Target, a bacterial DUF4911 domain-containing protein: MVILMQAMIMKWFKINKSDIALVQFIIEGYEGLATVSTIDPKVAILQVLIMPDFIKDAEGILHYLKDRFMMEEVPFQNARVSLC

Starting binder: SNMSYEEFKKLAEKGGKVLAFLVMILIFIEEELGEVTDEDVKEFFSYIKNSKEARKKYKKLFRLLRKVEDEKTFNELNKNLKKFVKEVVKEILQ

A model of the two together, with the target as the first chain:
């Protein structure tokens, strides 16, 4: 259990609110790669939890999405502030 | 033009099989439309997201992607993906 948790990677992205559902569909369509959660619907911050076996694939897909969807990676601290 | 198995392998080595798969999709969309805009890509995936039948076919393509290990298995993926993209684009243009 602990070993599995230490291997996972979390990333946070700001995107346009209108793109949330489609970006989530694209990322989660690749079964077992990552899980997407909406942290703050008002600011449209996504949390992407990346499974360790798929780090290379996830980084490739996220790079592609950043080019297509005006998606900007944000630091964890900015995502935490939105939760409050 | 079609991606070769060698090109697929190079892309998959650099960015993973899923990135290579997405590039294949872009190539096939461009073949049908002449160019690929961000709006074309959004419309393509939106159609799949909103169609139960298209989602099922899309999932089967991932099974083929995971099985790619040689030129034969790549050609199977390539053929089926081309057919799928053509079908989706035809439905969108209707």
């Amino acid at each position: 259990m602990v070993i599995l948790m230490q291997a996972m990677i979390m990333k946070w992205f700001k995107i346009n609110k209108s793109d949330i559902a489609l970006v989530q569909f694209i990322i989660e369509g690749y079964e077992g790669l990552a899980t997407v959660s909406t942290i703050d619907p008002k600011v449209a911050i996504l949390q992407v939890l990346i499974m360790p076996d798929f780090i290379k694939d996830a980084e490739g897909i996220l790079h592609y999405l950043k080019d297509r969807f005006m998606m900007e990676e944000v630091p964890f601290q900015n995502a935490r502030v939105s939760l409050c | 033009s079609n991606m070769s198995y060698e090109e697929f392998k190079k892309l998959a080595e650099k960015g993973g099989k899923v990135l290579a798969f997405l590039v294949m999709i872009l190539i096939f969309i461009e073949e049908e439309l002449g160019e690929v805009t961000d709006e074309d890509v959004k419309e393509f995936f939106s159609y799949i997201k909103n169609s139960k039948e298209a989602r099922k076919k899309y999932k089967k393509l991932f099974r083929l992607l995971r099985k790619v290990e040689d030129e034969k298995t790549f050609n199977e993926l390539n053929k089926n993906l081309k057919k799928f993209v053509k079908e989706v684009v035809k439905e969108i243009l209707q």

All structures and effects on binding described here are computed predictions, not measurements.

## Mutant 1: G15R

Q: Binder G15, in helix 1, only grazes target K56, D57 and G60. Should I expect G15R to leave binding intact, or change it?

A: Leave it intact, by prediction. Arginine brushes the same residues without forming a firm contact. The starting design remains the running best.

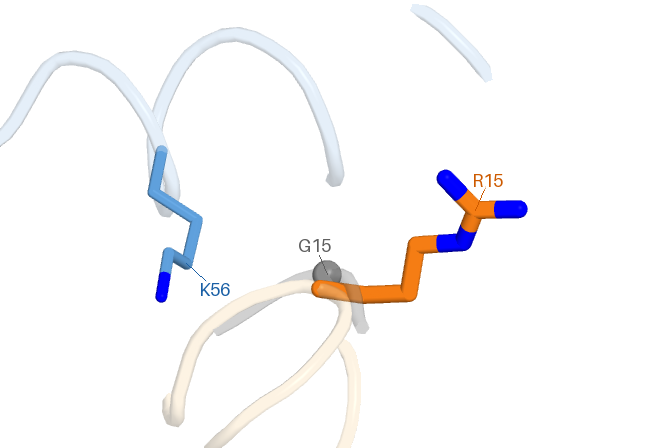
G15R near target K56, with the old side chain gray, the new one orange and target residues blue. Dashes in these pictures mark polar contacts in a single prediction; the text counts only contacts that most of the models share.

## Mutant 2: K42I

Q: Binder K42, in helix 3, forms a salt bridge with target D19 and rests against target L22 and F69. How should K42I rank against the running best?

A: Far below it in predicted binding. The mutant cannot be placed reliably on the target. Isoleucine removes the positive charge, and its branching near the backbone may also fit poorly here.

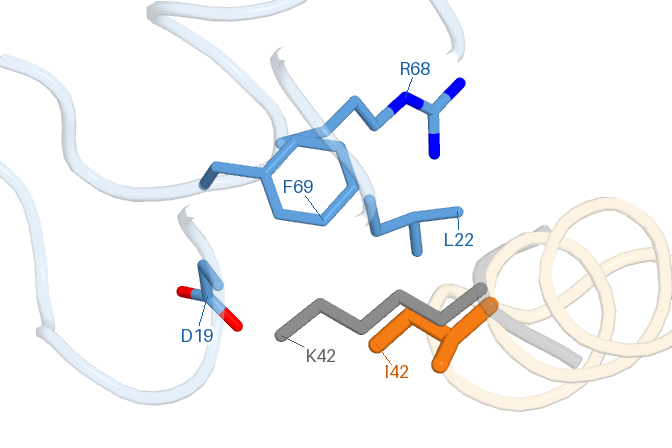
K42I with target D19, L22, R68 and F69.

## Mutant 3: G15R and K17H

Q: Binder G15 skims target K56, D57 and G60, while K17, in helix 2, makes a backbone hydrogen bond to target D57. Does combining G15R with K17H weaken or strengthen binding?

A: It strengthens predicted binding, and both mutations enter the running best. Contacts at both positions are unchanged, so they do not explain the gain. Since G15R alone made little difference, K17H probably contributes, by itself or together with the arginine.

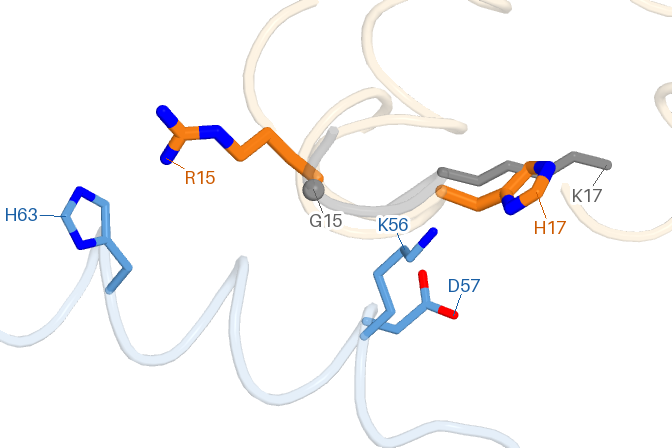
G15R and K17H with target K56, D57 and H63.

## Mutant 4: K49A

Q: Binder K49, in helix 3, lies against target A21 and F25. Suppose K49A were introduced: what would happen to binding?

A: It is predicted to weaken, so K49 stays. Alanine still meets F25 but no longer reaches A21, suggesting that lysine's long hydrocarbon stem supplies useful packing.

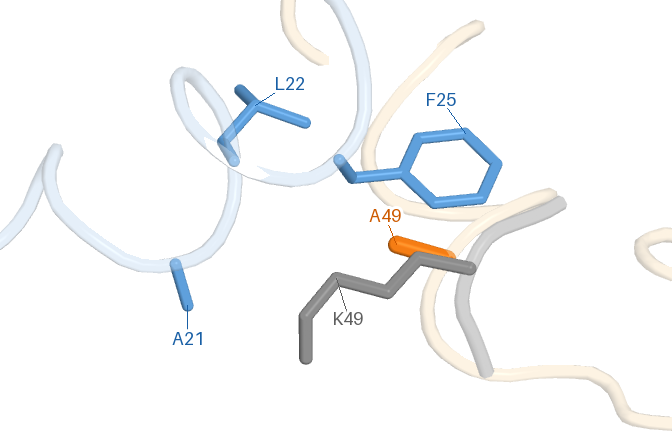
K49A with target A21, L22 and F25.

## Mutant 5: K14Q and K59R

Q: Binder K14, in helix 1, just brushes target K56, and binder K59, in helix 4, has no consistent target contact. Should I expect K14Q with K59R to leave binding intact, or change it?

A: Predicted binding stays intact, and neither mutation is kept. Q14 still brushes K56 and R59 finds no lasting partner, so both positions seem peripheral.

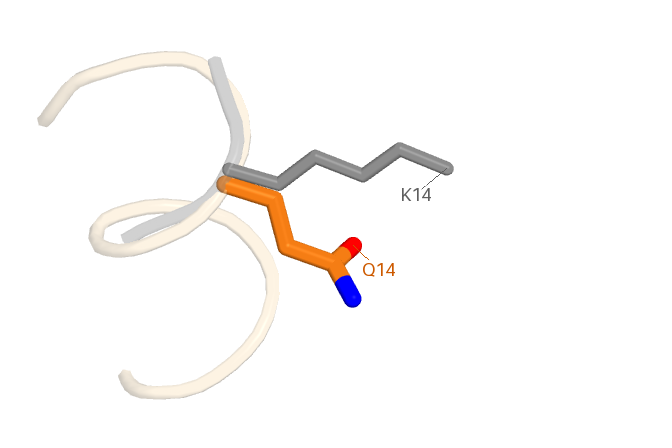
K14Q, with no target residue close enough to draw.

## Mutant 6: F45L

Q: Binder F45, in helix 3, nestles against target L22 and I26. Where should F45L rank relative to the running best?

A: Far below it in computed binding, with no dependable bound arrangement. Leucine is also hydrophobic, so this patch probably needs the size or flat shape of the ring. F45 stays.

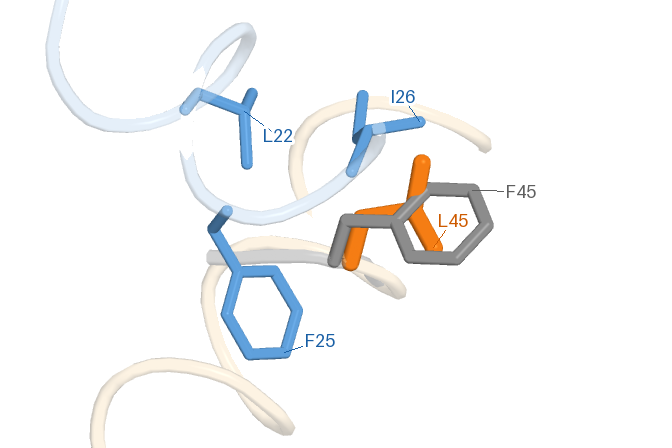
F45L with target L22, F25 and I26.

## Mutant 7: F62V

Q: Binder F62, in helix 4, covers target G29 and Y30. Does F62V weaken or strengthen binding?

A: It strengthens modelled binding and joins the running best. Valine keeps the Y30 contact and gives up G29. Elsewhere, binder F21 now packs against target Y30 and binder Y58 hydrogen-bonds to it, while packing is lost between Y58 and target F25 and between binder R66 and Y30. The smaller side chain may let its neighbours settle better around the target tyrosine.

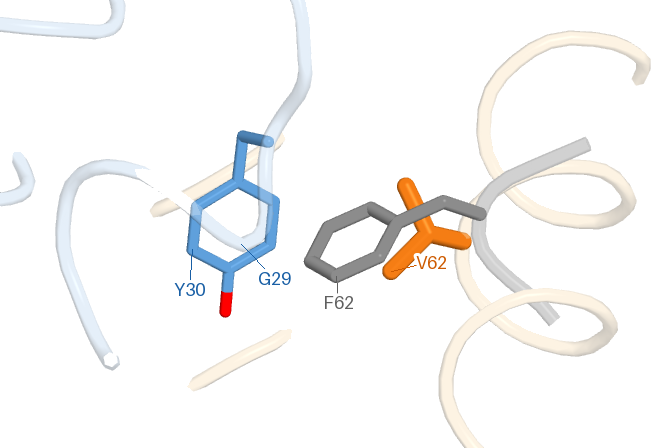
F62V with target G29 and Y30.

## Mutant 8: K42R and I48Y

Q: In binder helix 3, K42 pairs with target D19 and touches target L22 and F69, while I48 leans on target F25. Suppose K42R and I48Y were introduced together: what would happen to binding?

A: It is predicted to weaken sharply, and the pair is discarded. No reliable complex emerges. Either larger side chain could crowd the interface, and this mutant alone cannot separate their effects.

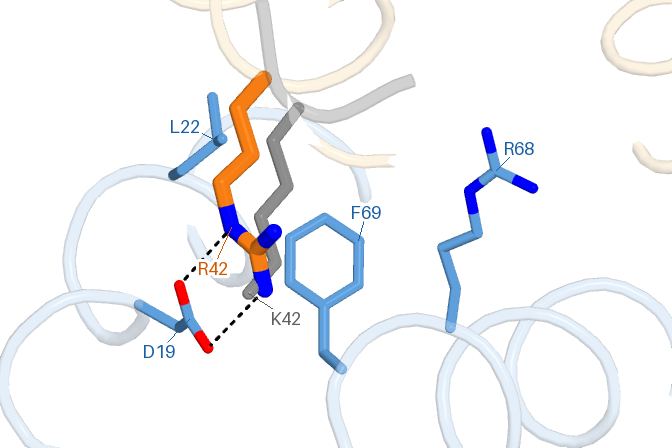
K42R with target D19, L22, R68 and F69.

## Mutant 9: D38Y

Q: Binder D38, in helix 3, forms a salt bridge with target R68. Should I expect D38Y to preserve binding, or change it?

A: Change it, much for the worse, according to the prediction. The binder's placement becomes uncertain. A bulky ring probably cannot stand in for a compact polar partner of R68, and D38 is retained.

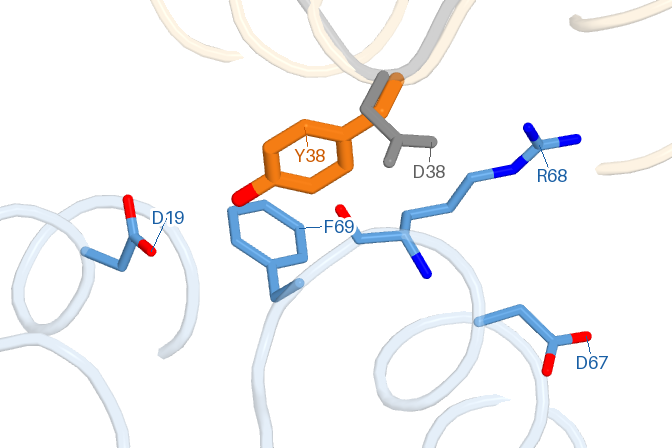
D38Y, overlaid on the earlier design's pose, with target D19, D67, R68 and F69.

## Mutant 10: K14D

Q: Binder K14 makes only glancing contact with target K56. How should the charge reversal K14D rank against the running best?

A: Level with it in predicted binding, so it is not adopted. Aspartate could in principle attract K56, but the contact remains marginal and no salt bridge appears.

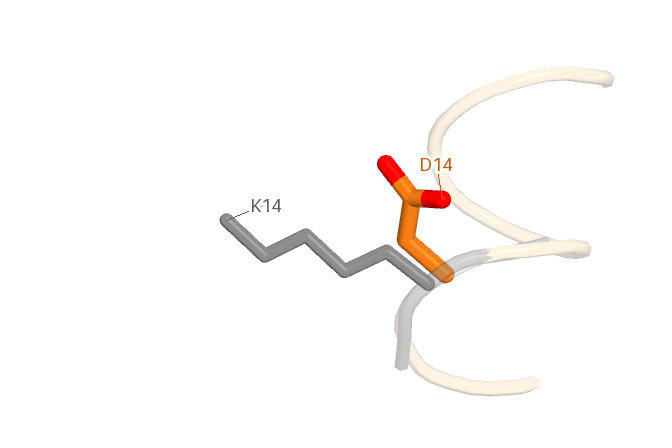
K14D, with no target residue near enough to show.

## Mutant 11: K42R

Q: Binder K42 bridges to target D19 and lies along target L22 and F69. Does K42R on its own weaken or strengthen binding?

A: Neither; predicted binding is steady, and lysine stays. Arginine preserves the salt bridge and packing, and adds a hydrogen bond to the backbone of target R68 without evident benefit. This points to I48Y as the likely problem in mutant 8.

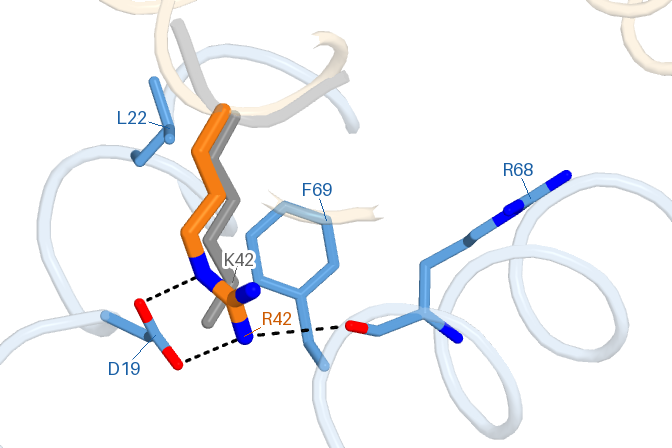
K42R with target D19, L22, R68 and F69.

## Mutant 12: I48W

Q: Binder I48 sits against target F25. Suppose I48W were introduced: how would binding respond?

A: It is expected to fall steeply, so I48 stays. The mutant has no convincing docked position. Taken with mutant 8, this suggests that the space beside F25 accommodates isoleucine but not a large aromatic side chain.

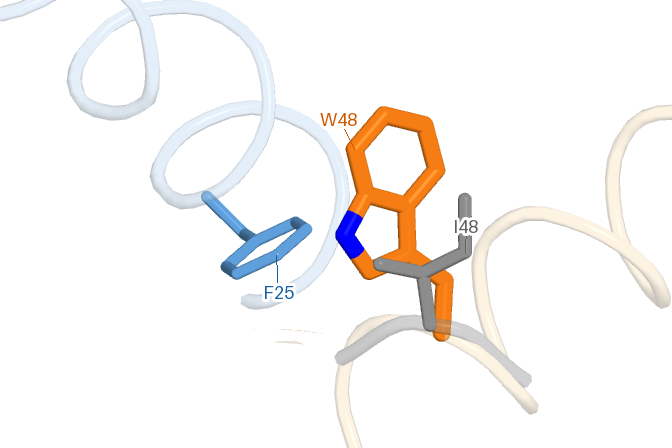
I48W with target F25.

## Mutant 13: K14I

Q: Binder K14 scarcely reaches target K56. Should I expect the hydrophobic replacement K14I to leave binding intact, or change it?

A: Leave it intact, as modelled, and the running best is unchanged. Isoleucine makes the same faint contact as lysine, glutamine and aspartate, so this side chain probably contributes little to the interface.

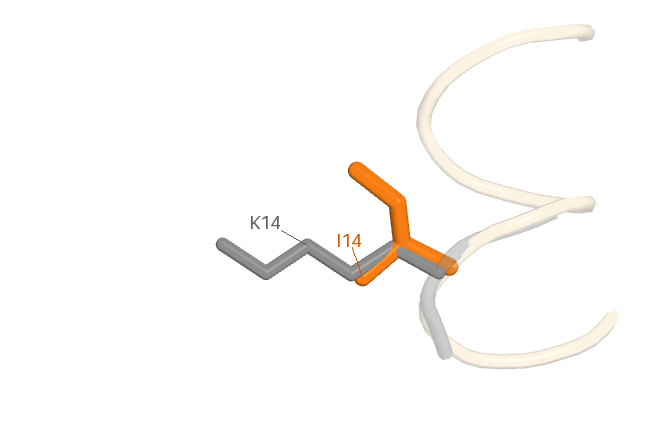
K14I, with no target residue close enough to draw.

## Mutant 14: K42L

Q: Binder K42 offers its charge to target D19 and packs against target L22 and F69. How should K42L rank against the running best?

A: Below it in predicted binding, so it is dropped. Leucine keeps the packing but loses the salt bridge, which likely accounts for the decline. Isoleucine's heavier penalty, though in an earlier design, hints that shape matters too.

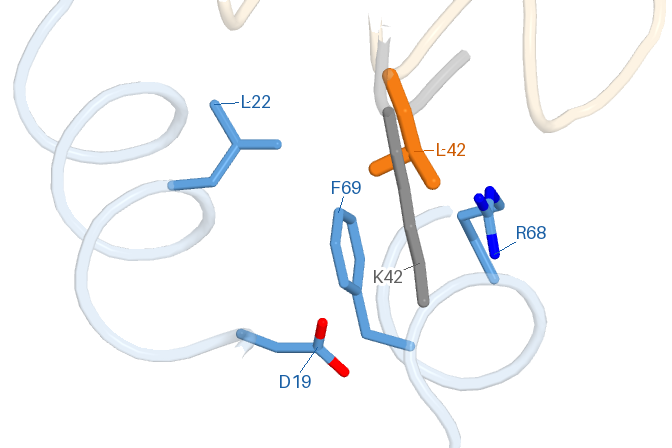
K42L with target D19, L22, R68 and F69.

## Mutant 15: D38N

Q: Binder D38 pairs its negative charge with target R68. Does D38N weaken or strengthen binding?

A: Neither; computed binding holds steady, and aspartate stays. Asparagine hydrogen-bonds to R68 and rests against it. Set beside D38Y, this suggests that small size and polarity matter more here than charge.

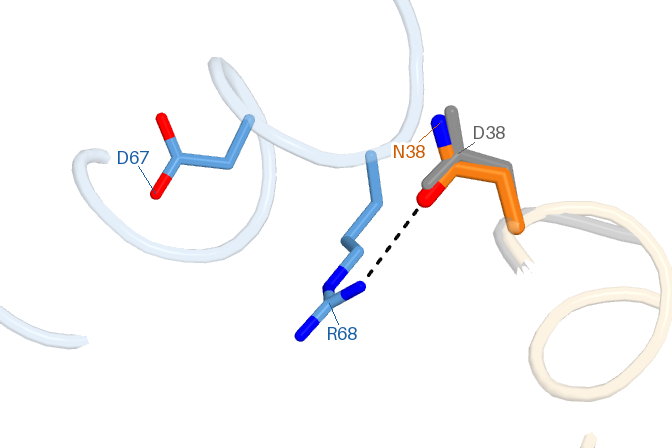
D38N with target D67 and R68.

## Mutant 16: L26E

Q: In the running best, binder L26, in helix 2, only lightly touches target Y64 and R68. Suppose L26E were introduced: what would happen to binding?

A: It is predicted to improve, making this the running best. Glutamate packs against Y64, hydrogen-bonds to it and forms a salt bridge with R68. That arginine also gains a backbone hydrogen bond with binder V36 and packing from binder V41. The carboxylate probably satisfies polar groups that leucine could not, and may hold R68 in place.

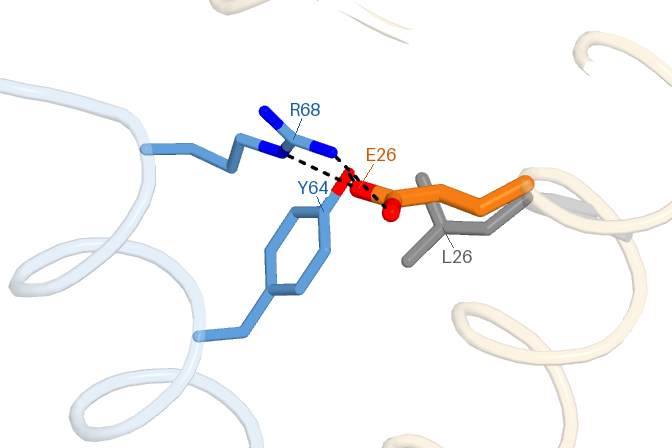
L26E with target Y64 and R68.

## Mutant 17: R15N and R66F

Q: Binder R15 grazes target K56, G60 and H63, while binder R66, in helix 4, hydrogen-bonds to the backbone of target E31. Should I expect R15N with R66F to leave binding intact, or change it?

A: Leave it intact, by prediction, and neither is carried forward. N15 skims target K56, D57 and G60. F66 trades the hydrogen bond for packing against target Y30 and E31, and binder Y58 gains packing with Y30. These changes may offset one another, but neither mutation is tested alone.

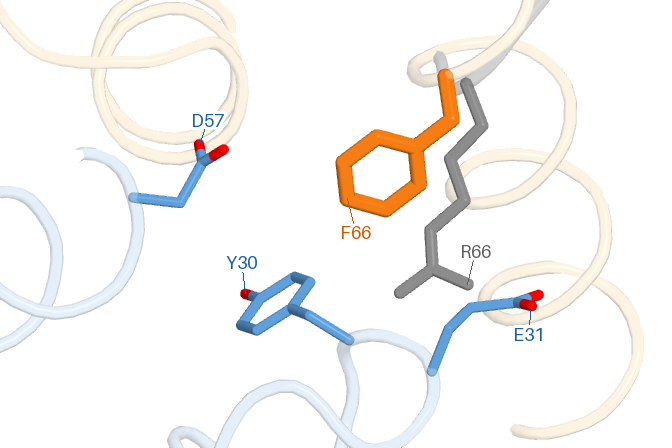
R66F with target Y30, E31 and D57.

## The overall best

Mutant 16, carrying G15R, K17H, L26E and F62V, is the overall best and ranks far above the start in predicted binding.

Its sequence: SNMSYEEFKKLAEKRGHVLAFLVMIEIFIEEELGEVTDEDVKEFFSYIKNSKEARKKYKKLVRLLRKVEDEKTFNELNKNLKKFVKEVVKEILQ

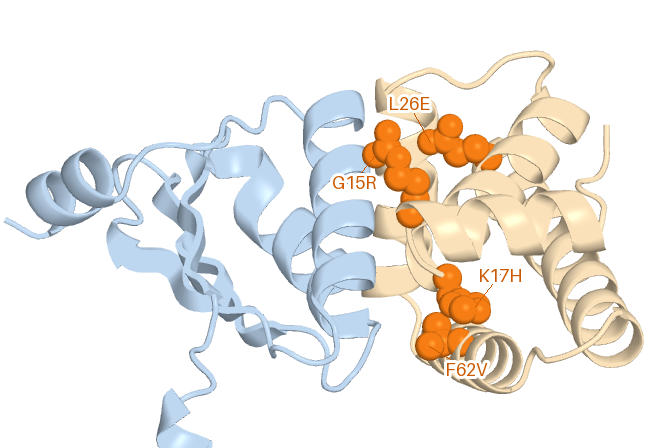
The final complex, with the target pale blue, the binder pale orange and side chains that differ from the start as orange spheres.

## What this target wants

Along binder helix 3, the predictions favor closely fitted packing over target A21, L22, F25 and I26: phenylalanine at 45, isoleucine at 48 and a long side chain at 49. Binder position 42 does best with lysine or arginine, which can pack while reaching target D19.

Around target Y64 and R68, they favor polar partners, with glutamate at binder position 26 and aspartate or asparagine at 38. Beside target Y30, valine is preferred to phenylalanine at binder position 62, with binder F21 and Y58 sharing the contact. Binder H17, which keeps a backbone hydrogen bond to target D57, is favored in combination with R15, while position 14 tolerates varied chemistry.

The predictions argue against large aromatics at binder positions 38 and 48, losing the positive charge at 42, and shrinking the side chains at 45 and 49.